The target is a CMP/dCMP-type deaminase domain-containing protein from the fungal class Eurotiomycetes, possibly one domain of a longer chain. The site is a mostly helical surface with a strand and several loops alongside, and the binder is a 119-residue nanobody.

Target sequence: MTTELSTHLHYLSQCLALAACSPPKPTNFRVGAILLLRRYPTASDPDPDQQTTLDDRVLSTGYTLELRGNTHAEQCCLSKYASHHGVLEEDVGIPLQQERGDDPHAKIVMYVTMEPCGERLSGNKACATRIVETRRNGRGGIDRVYFGVKEPGTFVGESQGCKMLDAARVGWELVEGMEDEILKIAKAGHGLGEGGTNVDDISAEERQRQEEMPRNPKKRMMEI

Starting nanobody: QVQLVESGGGVVQPGRSLRLSCAASGFTGSWGFMGWYRQAPGKQRELVAYIIEAVDIIRYADSVKGRFTISRDNSKNTMYLQMNSLKPEDTAVYYCARTSPSIPLTIYWGQGTQVTVSS

Residues are numbered sequentially along each chain, not by an antibody scheme. However plausible they look, all structures and binding effects here are computed, not measured. Each candidate is built on the template, meaning the best design so far, and compared with it.

The predicted effect of I57S is a large loss of binding. Ile57, in the binder's CDR2, lies against the target's Glu181 and Ile185, whereas the serine variant cannot be placed on the target with confidence. Serine is short and polar, so it probably gives up that packing with nothing to compensate.

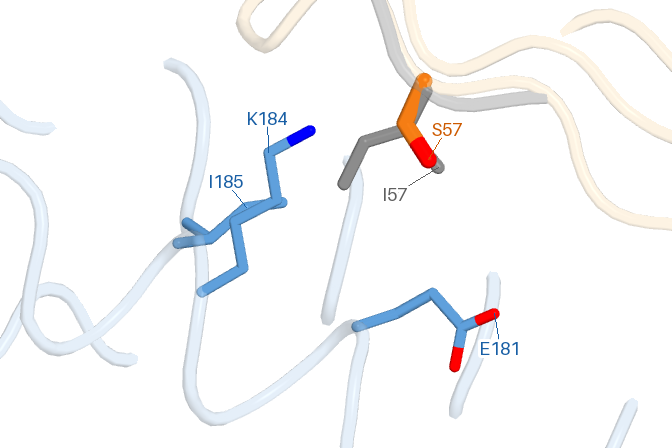
I57S laid onto the template's pose, with the old side chain gray, the new one orange, and target residues Glu181, Lys184 and Ile185 blue. Each close-up shows one of several predicted models, with close polar atoms joined by dashes; some don't hold up in repeat predictions, and the text doesn't count them.

With I52L and I57E together, predicted binding weakens sharply. In the template, binder Ile52 rests on target Leu16 and Ala17, but the candidate has no reliable pose. Glutamate at 57 may be a poor substitute for isoleucine against target Ile185, and leucine's different branching may fit badly at 52. The two effects cannot be separated.

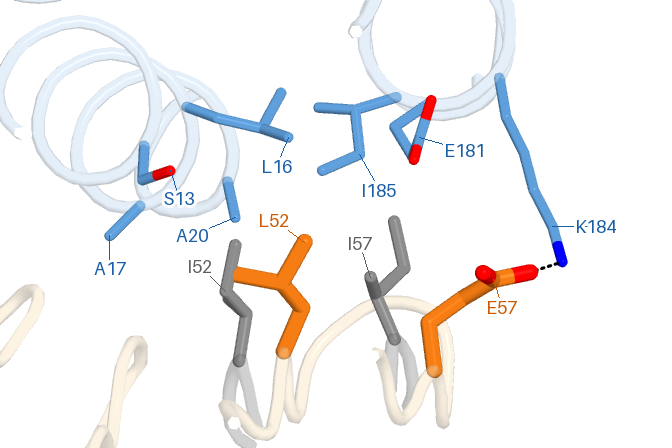
I52L and I57E, with target residues including Leu16, Ala17, Glu181 and Ile185.

Here F33V and I107Y greatly lower modelled binding. Binder Phe33, in CDR1, covers target Ser13 and Gln14, and binder Ile107, in CDR3, also meets Gln14. No trustworthy complex emerges after the edits. Shrinking one side chain while enlarging the other plausibly spoils the fit around Gln14, though either edit alone could be responsible.

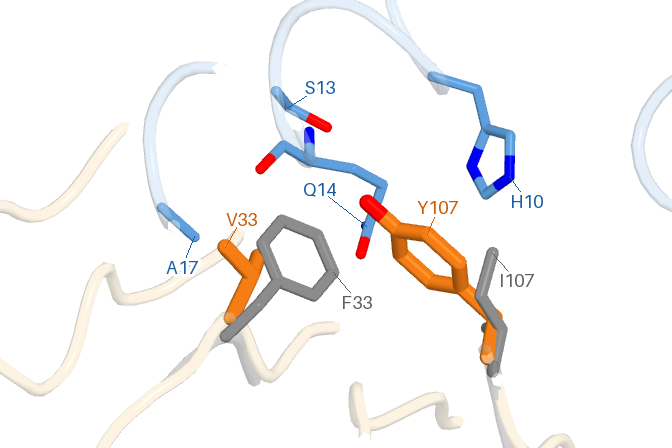
F33V and I107Y laid onto the template's pose, beside target His10, Ser13, Gln14 and Ala17.

The V55L candidate's grip on the target is predicted to be far looser than the template's. Binder Val55 sits against target Ala20 and Ile185, and with leucine the nanobody finds no convincing placement. Valine and leucine are both hydrophobic, which suggests that the trouble is size or shape at this part of CDR2.

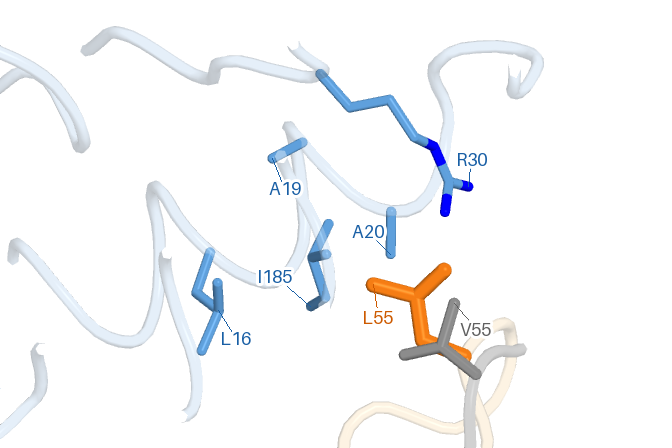
V55L laid onto the template's pose, with target Leu16, Ala20, Arg30 and Ile185.

The computed effect of I52F and L105W is much weaker engagement. Binder Leu105, in CDR3, normally lies along the target strand at Val58, Ser60 and Thr61, while binder Ile52 meets the helix at Leu16 and Ala17. The new pose is too uncertain to read contacts from. Either aromatic ring may be too bulky for its place, but the pair cannot show which.

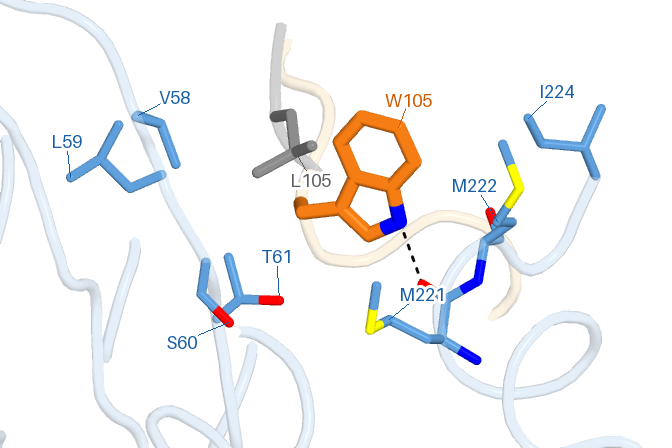
L105W, with target residues including Val58, Leu59, Ser60 and Thr61.

With Y50W, expected binding falls steeply. Binder Tyr50 packs against target Ser13, while tryptophan hydrogen-bonds to it and the nanobody shifts. Binder Ile52, Thr99 and Leu105 gain packing against target Ser13, Gln14 and Ile34, respectively. These gains do not explain the decline, but the larger ring may force a less favorable seating. The starting nanobody remains the template.

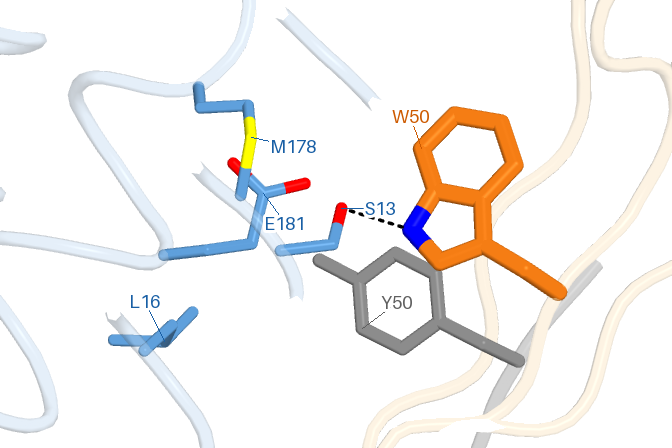
Y50W, with target Ser13, Leu16, Met178 and Glu181.

Here G32N and D56G raise predicted binding, and both edits enter the template. Binder Gly32, in CDR1, only grazes target Ala17, whereas asparagine hydrogen-bonds to its backbone, and the neighboring binder Phe33 now packs against that alanine too. Position 56, in CDR2, has no lasting target contact as aspartate or glycine. An amide that reaches the target's main chain is a plausible source of the gain, although neither edit is tested alone.

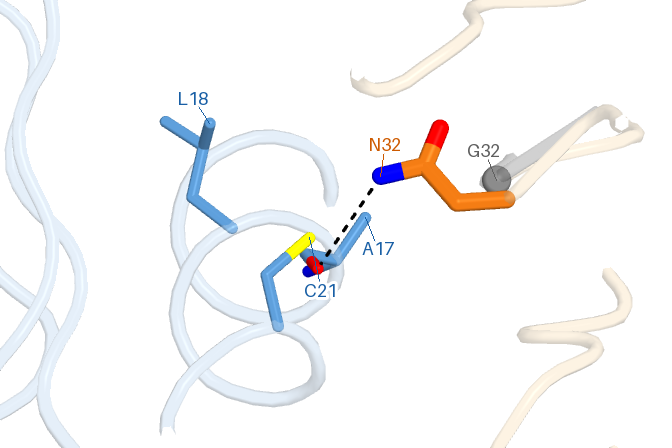
G32N, with target Ala17, Leu18 and Cys21.

The V55G candidate's modelled grip is tighter than before, and it becomes the template. Where valine presses against target Ala20 and Ile185, glycine only brushes them and Lys184. The backbone of binder Gly56 gains a hydrogen bond to target Lys184, while binder Phe33 loses its packing with target Ser13. Removing the side chain may give the loop the room or flexibility to make that bond, a reading that also fits the poor result with the larger leucine.

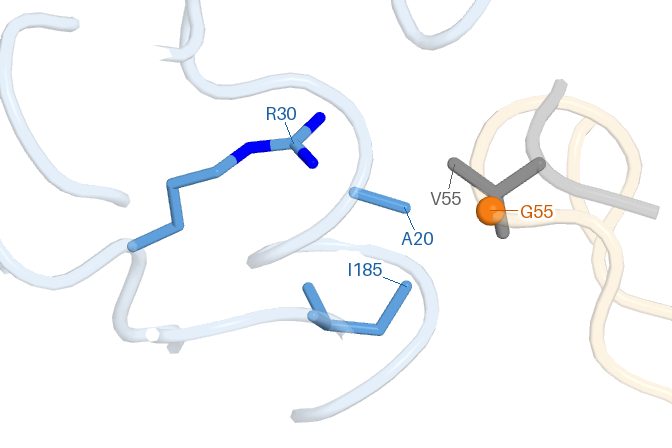
V55G, with target Ala20, Arg30 and Ile185.

The effect of G56D is a predicted improvement in binding, so the starting aspartate returns to the template. Binder position 56 keeps its backbone hydrogen bond to target Lys184. Elsewhere, binder Thr99 gains a hydrogen bond to target Gln14, and the binder's framework Trp109 gains packing against target Leu54. A negative charge near the lysine may help, or aspartate may steady a loop that had two glycines in a row, but no salt bridge appears.

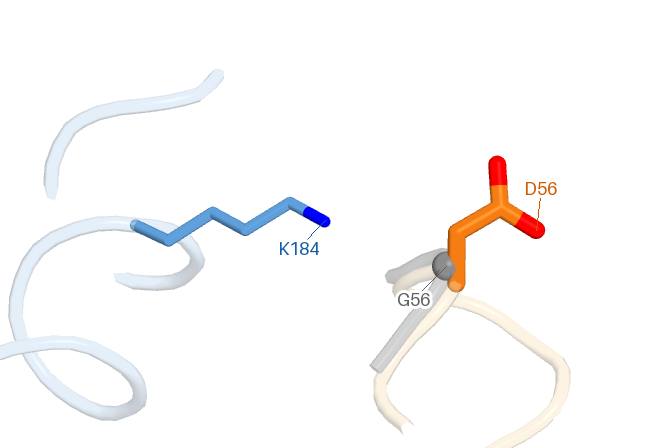
G56D, with target Lys184.

With S102Y, computed binding weakens, and the edit is left behind. Binder Ser102, in CDR3, makes only glancing contact with target Lys218, and tyrosine finds no consistent partner. The large ring apparently adds bulk without adding interface, though so small a change in contacts does not fully explain the loss.

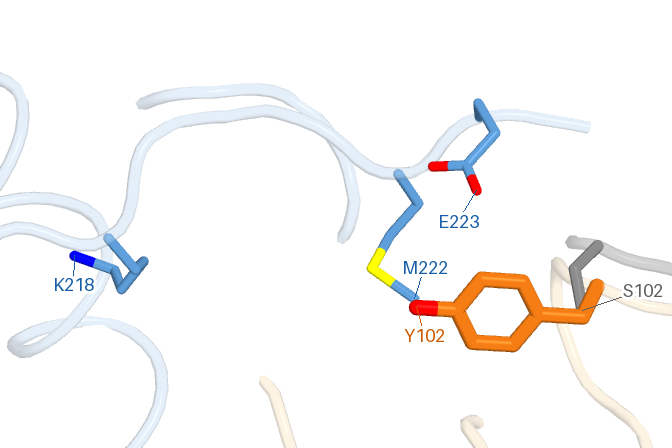
S102Y, with target Lys218, Met222 and Glu223.

Here L105P lowers predicted binding by a wide margin. In the current template, binder Leu105 covers target Val58 and Ser60, while proline meets only Thr61. Binder Pro101 also loses target Cys21, and binder Trp109 loses target His10. A new backbone hydrogen bond from binder Gly55 to target Lys184 does not make up the difference. Proline has less reach and constrains the backbone, so it probably reshapes CDR3 and disturbs contacts on both sides of the edit.

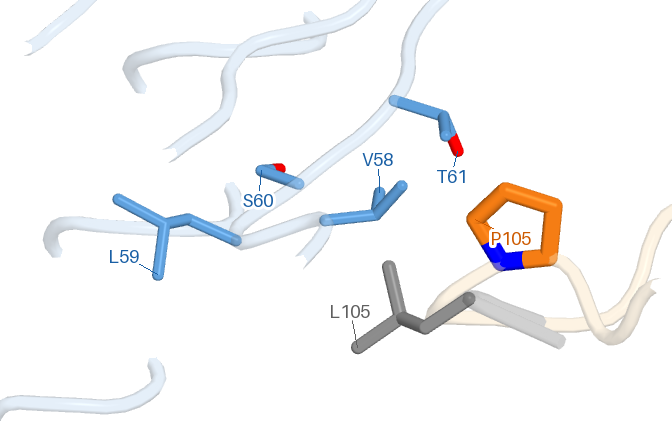
L105P, with target Val58, Leu59, Ser60 and Thr61.

The S102G candidate's grip is expected to be about as tight as before, and the template keeps serine. Glycine gives up the faint contact with target Lys218. Binder Thr99 gains packing against target Gln14, while binder Leu105 loses it with target Ser60. The serine side chain seems to contribute little, so this position may tolerate trimming better than added bulk.

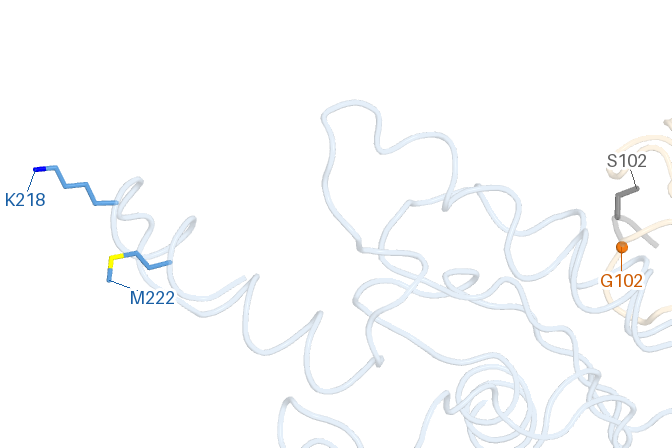
S102G, with target Lys218 and Met222.

The modelled effect of I57R and S102R is a severe drop in engagement. The template's Ile57 nestles against target Glu181, Lys184 and Ile185, and its Ser102 lies near target Lys218, but the candidate yields no dependable pose. Each edit brings a long, positive side chain close to a target lysine, and the first also removes a hydrophobic one. Repulsion, crowding or lost packing could be at work, and neither edit can be singled out.

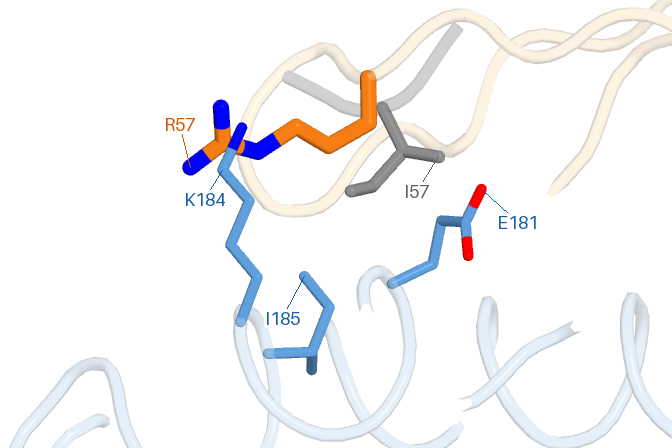
I57R laid onto the template's pose, with target Glu181, Lys184 and Ile185.

With I57D and R59W, predicted binding holds roughly steady, and the template is unchanged. Binder Asp57 still packs against target Glu181 and Ile185, but no longer against Lys184. Binder Arg59, in CDR2, lies against target Glu181, forms a salt bridge with it and hydrogen-bonds to the backbone of target Gly177. Tryptophan gives up the salt bridge, keeps the other contacts and reaches target Leu9 and Met178.

The nanobody also shifts. Binder Tyr50 and Ile52 gain packing with target Met178 and Ile185, respectively, while binder Phe33, Tyr37 and Leu105 lose it with target Gln14, Leu54 and Ser60. Since every other candidate lacking Ile57 fares badly, the new hydrophobic contacts of tryptophan may offset a cost at 57, but that remains an inference without the single edits.

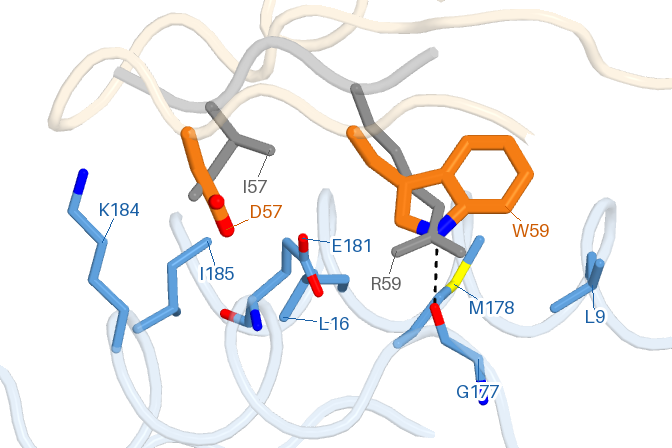
I57D and R59W, with target Leu9, Gly177, Met178, Glu181, Lys184 and Ile185.

The best design overall is the template that follows G56D. Because that edit reverses D56G, it differs from the start only by G32N and V55G. It is predicted to bind far better than the starting nanobody, and its interface is modelled with confidence.

Final nanobody: QVQLVESGGGVVQPGRSLRLSCAASGFTGSWNFMGWYRQAPGKQRELVAYIIEAGDIIRYADSVKGRFTISRDNSKNTMYLQMNSLKPEDTAVYYCARTSPSIPLTIYWGQGTQVTVSS

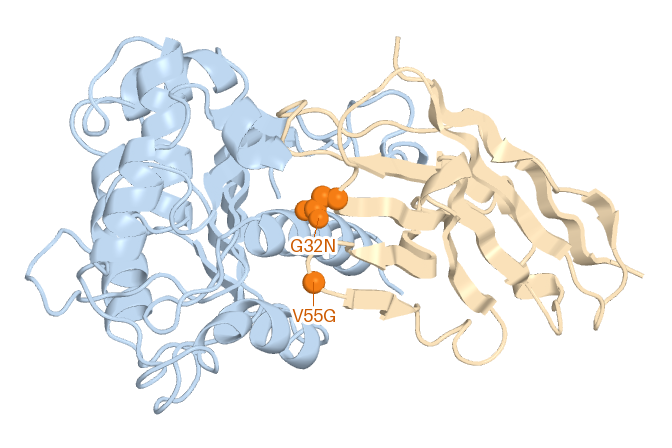
The whole final complex, with the target pale blue, the binder pale orange, and the G32N and V55G positions as orange spheres.

For this target, the predictions favor a binder that spans two helical patches and the adjoining strand. On the first patch, binder Phe33, Tyr50, Ile52, Ala54 and Pro101 supply aromatic and aliphatic packing from target Ser13 to Cys21, while the small polar binder residues Asn32 and Thr99 hydrogen-bond to the Ala17 backbone and to Gln14. The framework takes part too, with binder Tyr37 and Trp109 against target His10 and Leu54, and binder Gln44 hydrogen-bonded to target Thr7.

On the second patch, around target Glu181, Lys184 and Ile185, the predictions favor a CDR2 with glycine at 55, aspartate at 56, a hydrophobic isoleucine at 57 and a salt-bridging arginine at 59. Aspartate at 57 with tryptophan at 59 is a comparable alternative, known only as a pair. On the strand, they favor leucine at binder position 105.

They disfavor extra bulk at binder positions 50, 55 and 102, proline at 105, and a polar residue at 57 without compensating contacts. Replacing binder Phe33, Ile52 or Ile107, or placing tryptophan at 105, also calls for caution, although the evidence there comes only from paired edits.